The target was a helix-turn-helix type 11 domain-containing protein from Euryarchaeota.

Target sequence: MGWRRQFETREKRINELRVLLKQKLNSGRDYFIQELVNDTDIPRSTVERYLYEYLNEEVEIYYEGPLKKIRYKGHGN

Starting antibody Fv, with VH and VL each numbered sequentially: VH: QVQLVQSGAEVKKPGASVKVSCKAFGYTFTRAVLHWVRQAPGQGLEWVGWIILDSGRTNYAQKFQGRVTMTRDTSISTAYMELSRLRSDDTAVYYCARRYLSSNKEIIWGQGTMVTVSS VL: DIQMTQSPSSVSASVGDRVTIACRASESIGFILNWYQQRPGKAPQLLIYAASNLGSGVPSRFSGSGSGTDFTLTINSLQPEDFATYYCQQRNRDPYTFGGGTKLEIK

The two are predicted to dock like this:
Amino acid sequence: MGWRRQFETREKRINELRVLLKQKLNSGRDYFIQELVNDTDIPRSTVERYLYEYLNEEVEIYYEGPLKKIRYKGHGN
Amino acid sequence: QVQLVQSGAEVKKPGASVKVSCKAFGYTFTRAVLHWVRQAPGQGLEWVGWIILDSGRTNYAQKFQGRVTMTRDTSISTAYMELSRLRSDDTAVYYCARRYLSSNKEIIWGQGTMVTVSS
Amino acid sequence: DIQMTQSPSSVSASVGDRVTIACRASESIGFILNWYQQRPGKAPQLLIYAASNLGSGVPSRFSGSGSGTDFTLTINSLQPEDFATYYCQQRNRDPYTFGGGTKLEIK
């Protein structure tokens, strides 16, 4: 029962990540995945799975040295 | 039920443009990624690009960059793909394919639009 | 561009057979690979997403496996309705390239 509240619909969590990505990537820098984890309180493995499986059109995940980072794809707003 | 309905077949001469439409029924239009995929007669599938329906952001395969424009009109739940400077090797069935942003379990395809480019 | 190589290009099999179709990427794509079924004259339909997860309404006789560069689609107990062409597609990096297809014919 409590688990259901913590893990509201996948749609809500994906939209939360999309809003956060828009805010952060407008700053002109790429982002560490841990920063998204810290800002959303979503488990890291779940954030990564969502980025790879659901948001891979919008974002690219890449390595800079040992660290996993993200940046926006595509053109327009 | 969710359905994507595409505009009808087109016959074009080389150098012309074509604009294919893809109208959505049943679901909230703007919470999706719409892909365009083409298939030449008797051949395999080729990805053309995508449009994110709520933001209008697009991404095109490099070979189509400069010739393709993907747009949408959210007020009528319709997306468009326009391909310019047509060549005979652009002859293909063009499909729209929608993935709802919160789900990978389902991709809804339009019925396809045959575009024939011949002199 | 990431090249996707499918093998075999065609296969003949009988109802009830187990069929395996391979897909190889020219560089690692992690697990970001889909499988599609296309029946003659129809649009493609999703079978498998993220290498191993069944699409909505897809029968359990279909399964996918692999990561990195080597992937397989397996059809257990082939049915008459499985007569189609199968495509893999990587979605790891633009352009989202498809394999060349595997035509499955029933003996």
């Amino acid at each position: 029962m409590g688990w259901r509240r913590q893990f509201e619909t996948r749609e809500k969590r994906i939209n939360e990540l999309r809003v956060l990505l828009k805010q952060k990537l407008n700053s002109g820098r790429d982002y560490f995945i841990q920063e998204l984890v810290n800002d959303t309180d979503i488990p890291r493995s779940t954030v990564e799975r969502y980025l790879y499986e659901y948001l891979n059109e919008e974002v690219e995940i890449y390595y800079e040295g040992p660290l996993k980072k993200i940046r926006y794809k595509g053109h327009g707003n | 039920q969710v359905q994507l309905v595409q505009s009808g077949a087109e016959v074009k001469k080389p150098g012309a443009s074509v604009k294919v439409s893809c109208k959505a029924f049943g679901y909230t239009f703007t919470r999706a990624v719409l892909h365009w995929v083409r298939q030449a007669p008797g051949q395999g599938l080729e990805w053309v690009g995508w449009i994110i329906l709520d933001s209008g952001r697009t991404n095109y395969a490099q070979k189509f960059q400069g010739r393709v424009t993907m747009t949408r009109d959210t007020s009528i739940s319709t997306a468009y793909m326009e391909l310019s400077r047509l060549r005979s090797d652009d002859t293909a069935v063009y499909y729209c394919a929608r993935r709802y942003l919160s789900s990978n379990k389902e991709i809804i395809w339009g019925q396809g639009t045959m575009v024939t480019v011949s002199s | 561009d990431i090249q996707m190589t499918q093998s075999p290009s065609s296969v003949s099999a009988s109802v009830g057979d187990r069929v395996t179709i391979a897909c190889r990427a020219s560089e690692s794509i992690g697990f970001i690979l889909n499988w599609y079924q296309q029946r003659p004259g129809k649009a493609p339909q999703l079978l498998i997403y993220a290498a191993s997860n069944l699409g909505s309404g897809v029968p359990s006789r279909f399964s996918g496996s692999g990561s990195g560069t080597d992937f397989t689609l397996t059809i257990n107990s082939l049915q008459p309705e499985d007569f189609a062409t199968y495509y893999c597609q990587q979605r790891n990096r633009d352009p989202y390239t498809f394999g060349g297809g595997t035509k499955l014919e029933i003996k």

All structures and binding changes described here were computed predictions, not measurements.

## Candidate 1: VH Y100K

VH Tyr100, in CDR-H3, lay against the target's Glu11 and hydrogen-bonded to it. With lysine there, binding was expected to be weaker than for the starting design, which remained the running best. The model could not place the variant reliably. A positive charge near glutamate looked sensible, but probably did not make up for the lost aromatic ring.

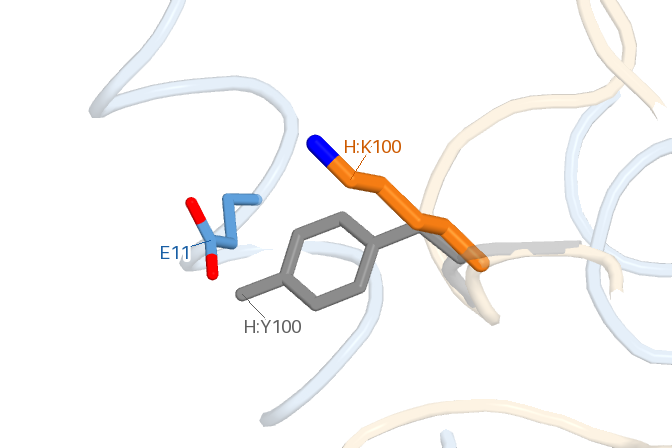
VH Y100K beside target Glu11, with the old side chain gray, the new one orange and the target blue. Here and below, any dashes link polar atoms that lie close in one sampled model; only those that persist from model to model count as bonds in the text.

## Candidate 2: VH D54W

VH Asp54, in CDR-H2, formed a salt bridge with target Arg18. Tryptophan was predicted to weaken affinity greatly. No dependable pose emerged, but trading a small, complementary charge for a bulky neutral ring was a likely cause.

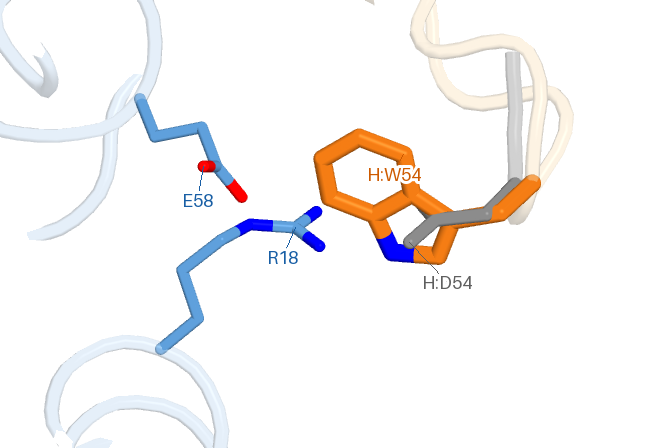
VH D54W, overlaid on the earlier pose, near target Arg18 and Glu58.

## Candidate 3: VH V33D

In CDR-H1, VH Val33 rested against target Glu57. The aspartate variant was modelled as binding more weakly than the running best. Its contacts were uncertain, though an acid next to Glu57 would plausibly be repelled.

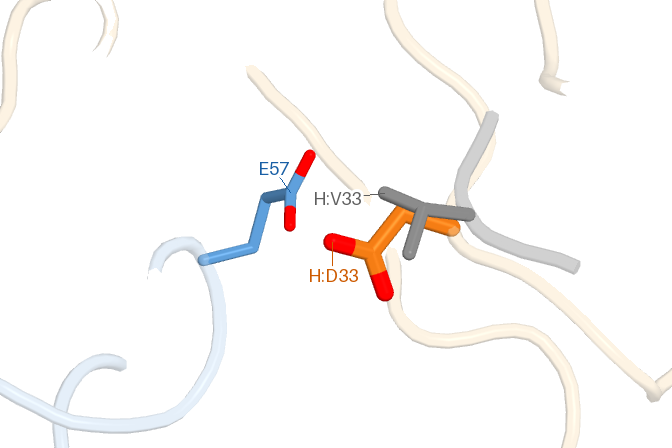
VH V33D, overlaid on the earlier pose, beside target Glu57.

## Candidate 4: VH V33I

This edit added one carbon to the same valine beside target Glu57. Predicted affinity fell sharply, and the pose was unresolved. Together with the aspartate result, this suggested a site sensitive to size and shape as well as charge.

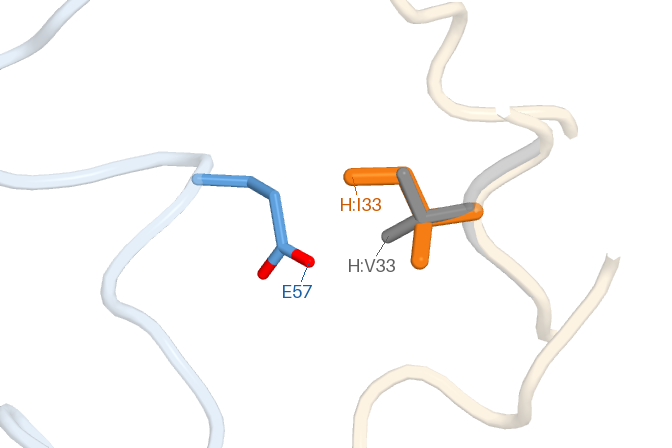
VH V33I, overlaid on the earlier pose, beside target Glu57.

## Candidate 5: VH D54I + VH S102Y + VL D94Q

VH Asp54 paired with target Arg18, VH Ser102 in CDR-H3 touched target Glu11, and VL Asp94 in CDR-L3 grazed target Lys73. The combination was predicted to be strongly affinity-reducing and gave no trustworthy structure. Losing the Arg18 salt bridge may have contributed, but the three effects could not be separated.

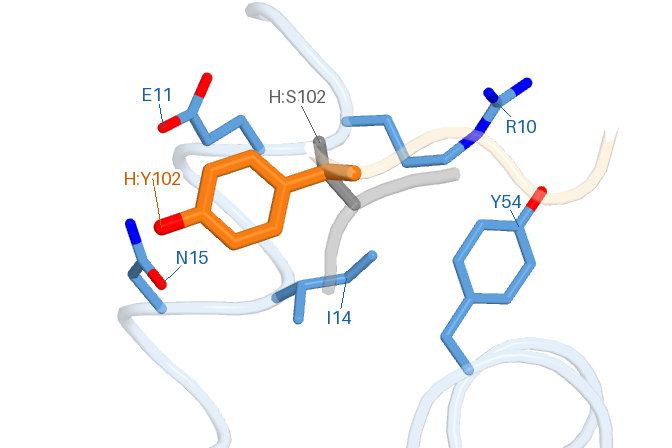
VH S102Y, overlaid on the earlier pose, near target Arg10, Glu11, Ile14 and Asn15.

## Candidate 6: VH L101S + VH N104R + VL G55A

In CDR-H3, VH Leu101 leaned on target Arg18, and VH Asn104 hydrogen-bonded to the backbone of target Glu53. VL Gly55, in CDR-L2, had no consistent target contact. Calculations indicated that these edits disfavored complex formation. The new geometry was unclear, and the loss of leucine's nonpolar surface was only one possible cause.

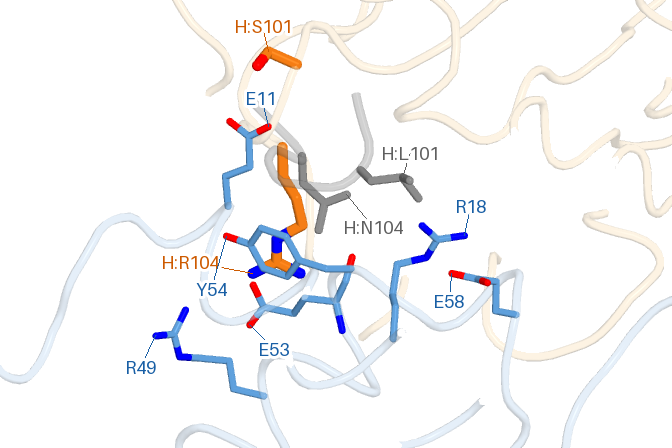
VH L101S + VH N104R, overlaid on the earlier pose, near target Arg18, Glu53 and Tyr54.

## Candidate 7: VH R99K + VH N104S + VL R91N

VH Arg99 in CDR-H3 and VL Arg91 in CDR-L3 both formed salt bridges with target Glu57. The former also touched target Tyr54 and hydrogen-bonded to its backbone, while the latter's backbone bonded to target Asn56. VH Asn104 held the backbone of target Glu53.

Binding was expected to be far weaker than the running best's. No reliable pose was found, but disturbing both positive partners of Glu57 was a plausible cause. Lysine keeps arginine's charge, yet lacks its flat array of hydrogen-bond donors.

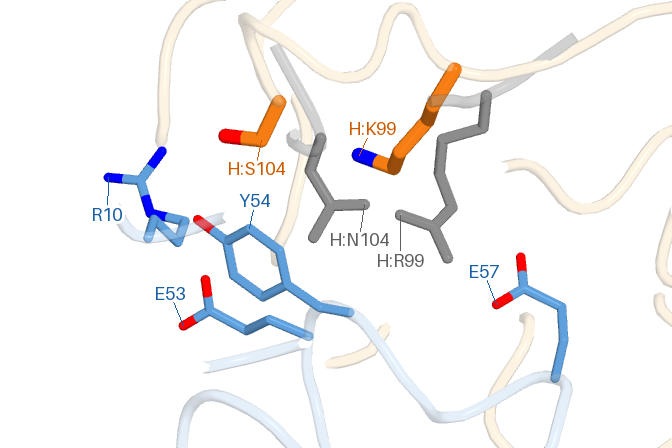
VH R99K + VH N104S, overlaid on the earlier pose, near target Glu53, Tyr54 and Glu57.

## Candidate 8: VH V33I + VH S102T + VL F31S

VH Val33 contacted target Glu57, VH Ser102 met target Glu11, and VL Phe31 in CDR-L1 lay against target Glu53. The set was predicted to weaken affinity, and its contacts remained undetermined. VH V33I was the natural suspect, having done badly alone, though the drop here was milder.

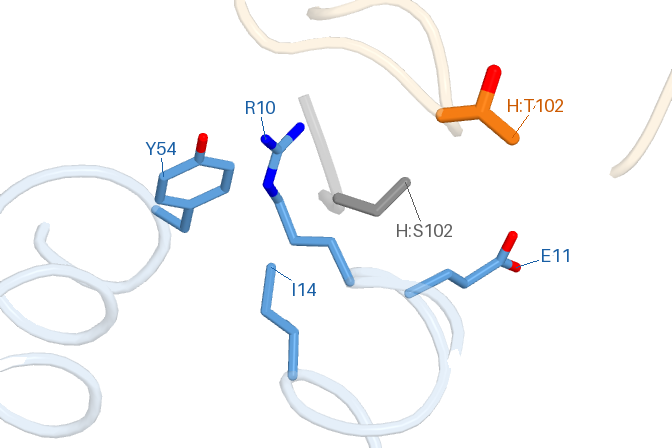
VH S102T, overlaid on the earlier pose, near target Arg10, Glu11 and Ile14.

## Candidate 9: VH R57A

VH Arg57, in CDR-H2, stretched along the target's Tyr72, His75 and Gly76 and hydrogen-bonded to the target backbone at Lys73, Gly74 and Gly76. The alanine variant was modelled as binding much more weakly than the running best. Its placement was uncertain, but a methyl group presumably could not replace that grip on the target's C-terminal stretch.

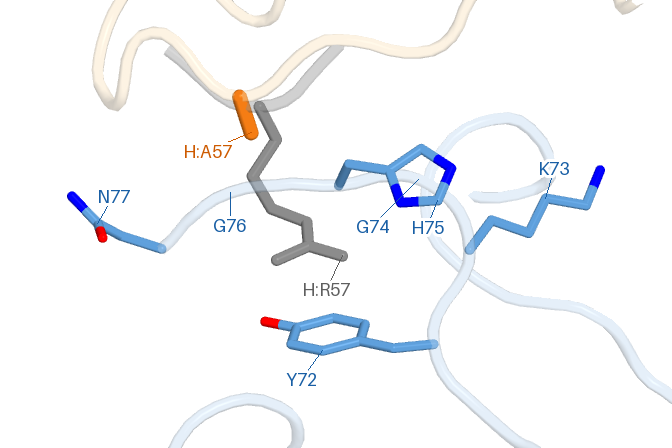
VH R57A, overlaid on the earlier pose, along target Tyr72 to Asn77.

## Candidate 10: VH S103R

VH Ser103, in CDR-H3, only brushed target Tyr54. With arginine, predicted affinity dropped steeply, and the model settled on no clear arrangement. The slight original contact did not explain this. Perhaps the loop could not accommodate a long, charged side chain there.

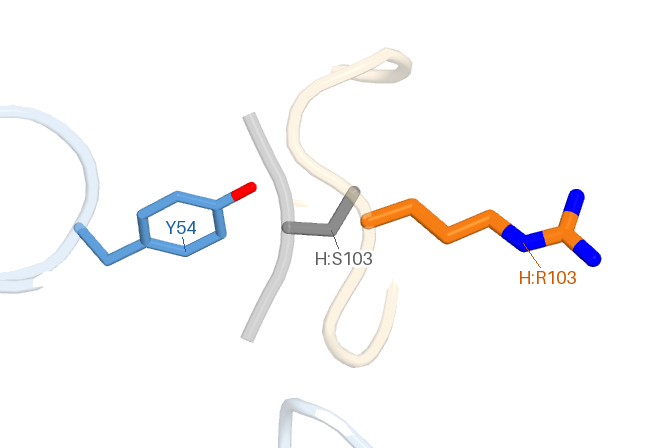
VH S103R, overlaid on the earlier pose, beside target Tyr54.

## Candidate 11: VH N104P

Proline replaced VH Asn104, which had hydrogen-bonded to the backbone of target Glu53. The edit was computed to be affinity-reducing. New contacts could not be assigned, but proline restricts the backbone and lacks an amide hydrogen, so it may have distorted CDR-H3.

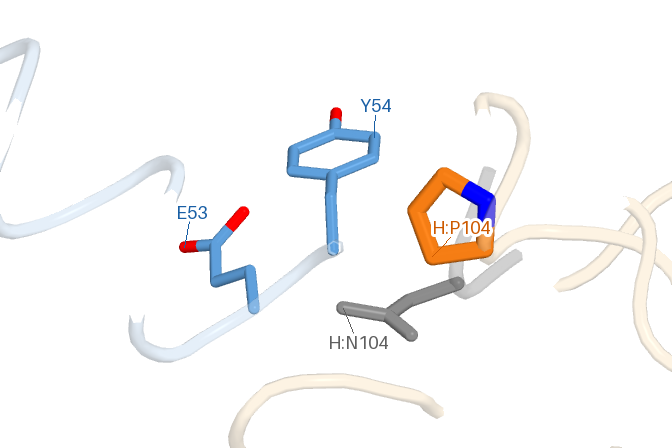
VH N104P beside target Glu53 and Tyr54.

## Candidate 12: VH S102Y

VH Ser102, which touched target Glu11, became tyrosine, this time with no accompanying edits. Calculations indicated that this favored complex formation, and the variant became the running best.

VH Tyr102 lay across the target's helical residues Glu11, Ile14 and Asn15. It hydrogen-bonded to Asn15 and, through its own backbone, to target Arg10. The large ring with its polar tip probably covered helix surface that serine could not reach. Candidate 5's loss therefore seemed to come from its other edits, or from the combination.

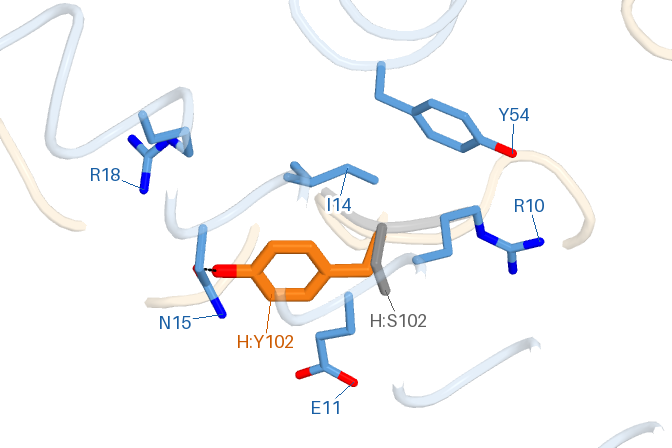
VH S102Y among target Arg10, Glu11, Ile14 and Asn15.

## Candidate 13: VH I52R + VH D54Y + VH R99K

In the running best, now carrying VH S102Y, VH Ile52 in CDR-H2 touched target Glu58 and VH Asp54 paired with target Arg18. VH Arg99 engaged the target's Glu57 and Tyr54 backbone. With all three replaced, binding was expected to be far weaker, and no credible pose resulted. Disrupted salt bridges were again a plausible cause, though no single edit could be blamed.

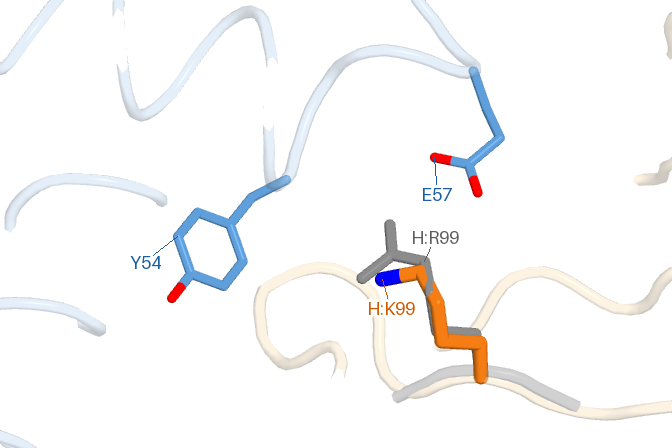
VH R99K, overlaid on the earlier pose, near target Tyr54 and Glu57.

## Candidate 14: VL I32L

VL Ile32, in CDR-L1, sat against target Tyr52. Leucine was predicted to improve affinity and joined VH S102Y in the running best.

VL Leu32 touched the same tyrosine, while a hydrogen bond from the VH Gly56 backbone to target Asn77 disappeared. These contacts did not explain the gain, although leucine's different branching may have suited the ring better.

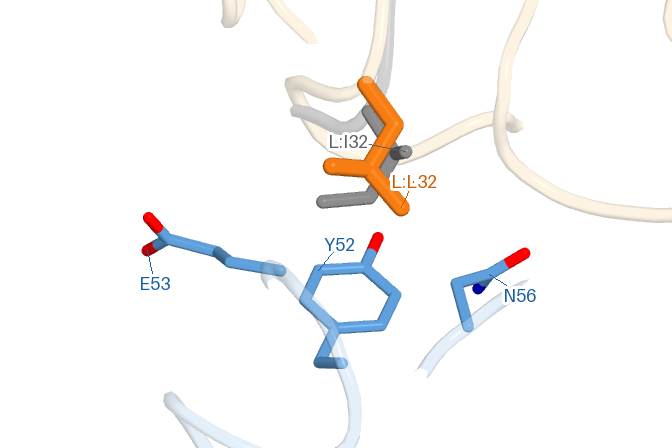
VL I32L near target Tyr52, Glu53 and Asn56.

## Candidate 15: VH L101Q

VH Leu101 rested on target Arg18. The glutamine variant was modelled as binding more weakly than the running best and was set aside.

VH Gln101 kept that contact and added hydrogen bonds to target Arg18 and Glu58, but VH Tyr102 lost a contact with target Phe7. Polar groups must shed water to pair up, and the new bonds may not have repaid that cost.

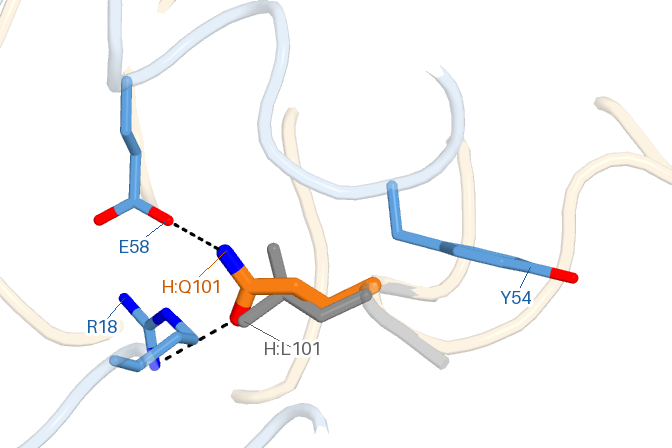
VH L101Q near target Arg18, Tyr54 and Glu58.

## Candidate 16: VH R31E + VH N104L + VL G30R

VH Arg31, in CDR-H1, formed a salt bridge with target Glu11 in the running best. VH Asn104 bonded to the backbone of target Glu53 and touched target Tyr54, while VL Gly30 in CDR-L1 made no lasting contact. Predicted affinity rose, and all three edits were kept.

VH Leu104 nestled against target Glu53 and Tyr54, VL Arg30 reached target Tyr52, and VL Leu32 gained contact with target Glu53. However, VH Glu31 now sat near target Glu11 and VL Arg30 near target Lys68, both like-charge pairings. Added packing may have outweighed the repulsion and lost polar bonds, but none of these edits was tested alone.

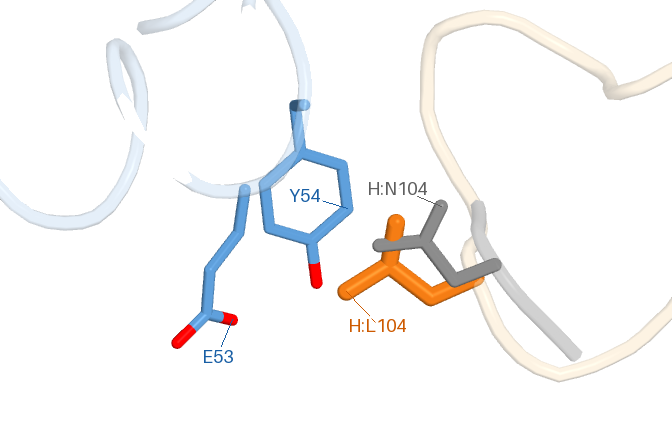
VH N104L beside target Glu53 and Tyr54.

## The final design and what this target wants

Candidate 16 was the overall best, with predicted binding far stronger than the starting design's. It carried VH R31E + VH S102Y + VH N104L + VL G30R + VL I32L.

Final sequence: VH: QVQLVQSGAEVKKPGASVKVSCKAFGYTFTEAVLHWVRQAPGQGLEWVGWIILDSGRTNYAQKFQGRVTMTRDTSISTAYMELSRLRSDDTAVYYCARRYLYSLKEIIWGQGTMVTVSS VL: DIQMTQSPSSVSASVGDRVTIACRASESIRFLLNWYQQRPGKAPQLLIYAASNLGSGVPSRFSGSGSGTDFTLTINSLQPEDFATYYCQQRNRDPYTFGGGTKLEIK

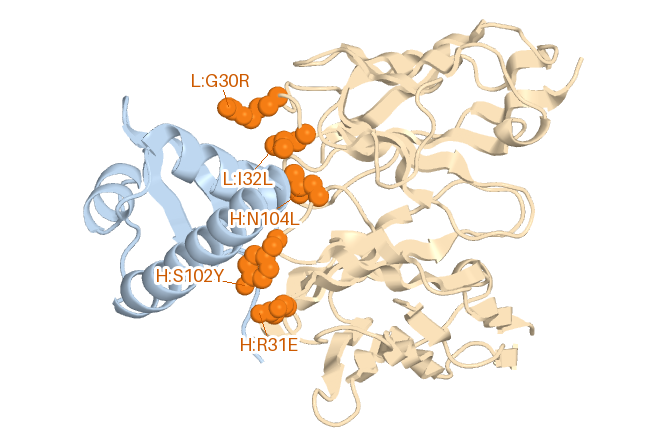
The final complex, with the target pale blue, the binder pale orange and the changed side chains as orange spheres.

The predictions favored preserving the polar core. Target Glu57 was held by VH Arg99, VL Arg91 and VH His35, with aromatic VH Trp50 and VL Tyr96 and small, nonpolar VH Val33 around it. Target Arg18 was best served by acidic VH Asp54 and hydrophobic VH Leu101, and the target's C-terminal backbone by the long, hydrogen-bonding VH Arg57.

Around that core, the predictions favored packing: tyrosines at VH 100 and 102 against the target's helix, and leucine at VL 32 against target Tyr52. Leucine at VH 104 and the new charges at VH 31 and VL 30 were supported only as a set.

They argued against altering the core salt bridges, enlarging or charging VH Val33, trimming VH Arg57, or placing lysine at VH 100, arginine at VH 103 or proline at VH 104. As glutamine at VH 101 showed, extra hydrogen bonds alone did not ensure stronger predicted binding.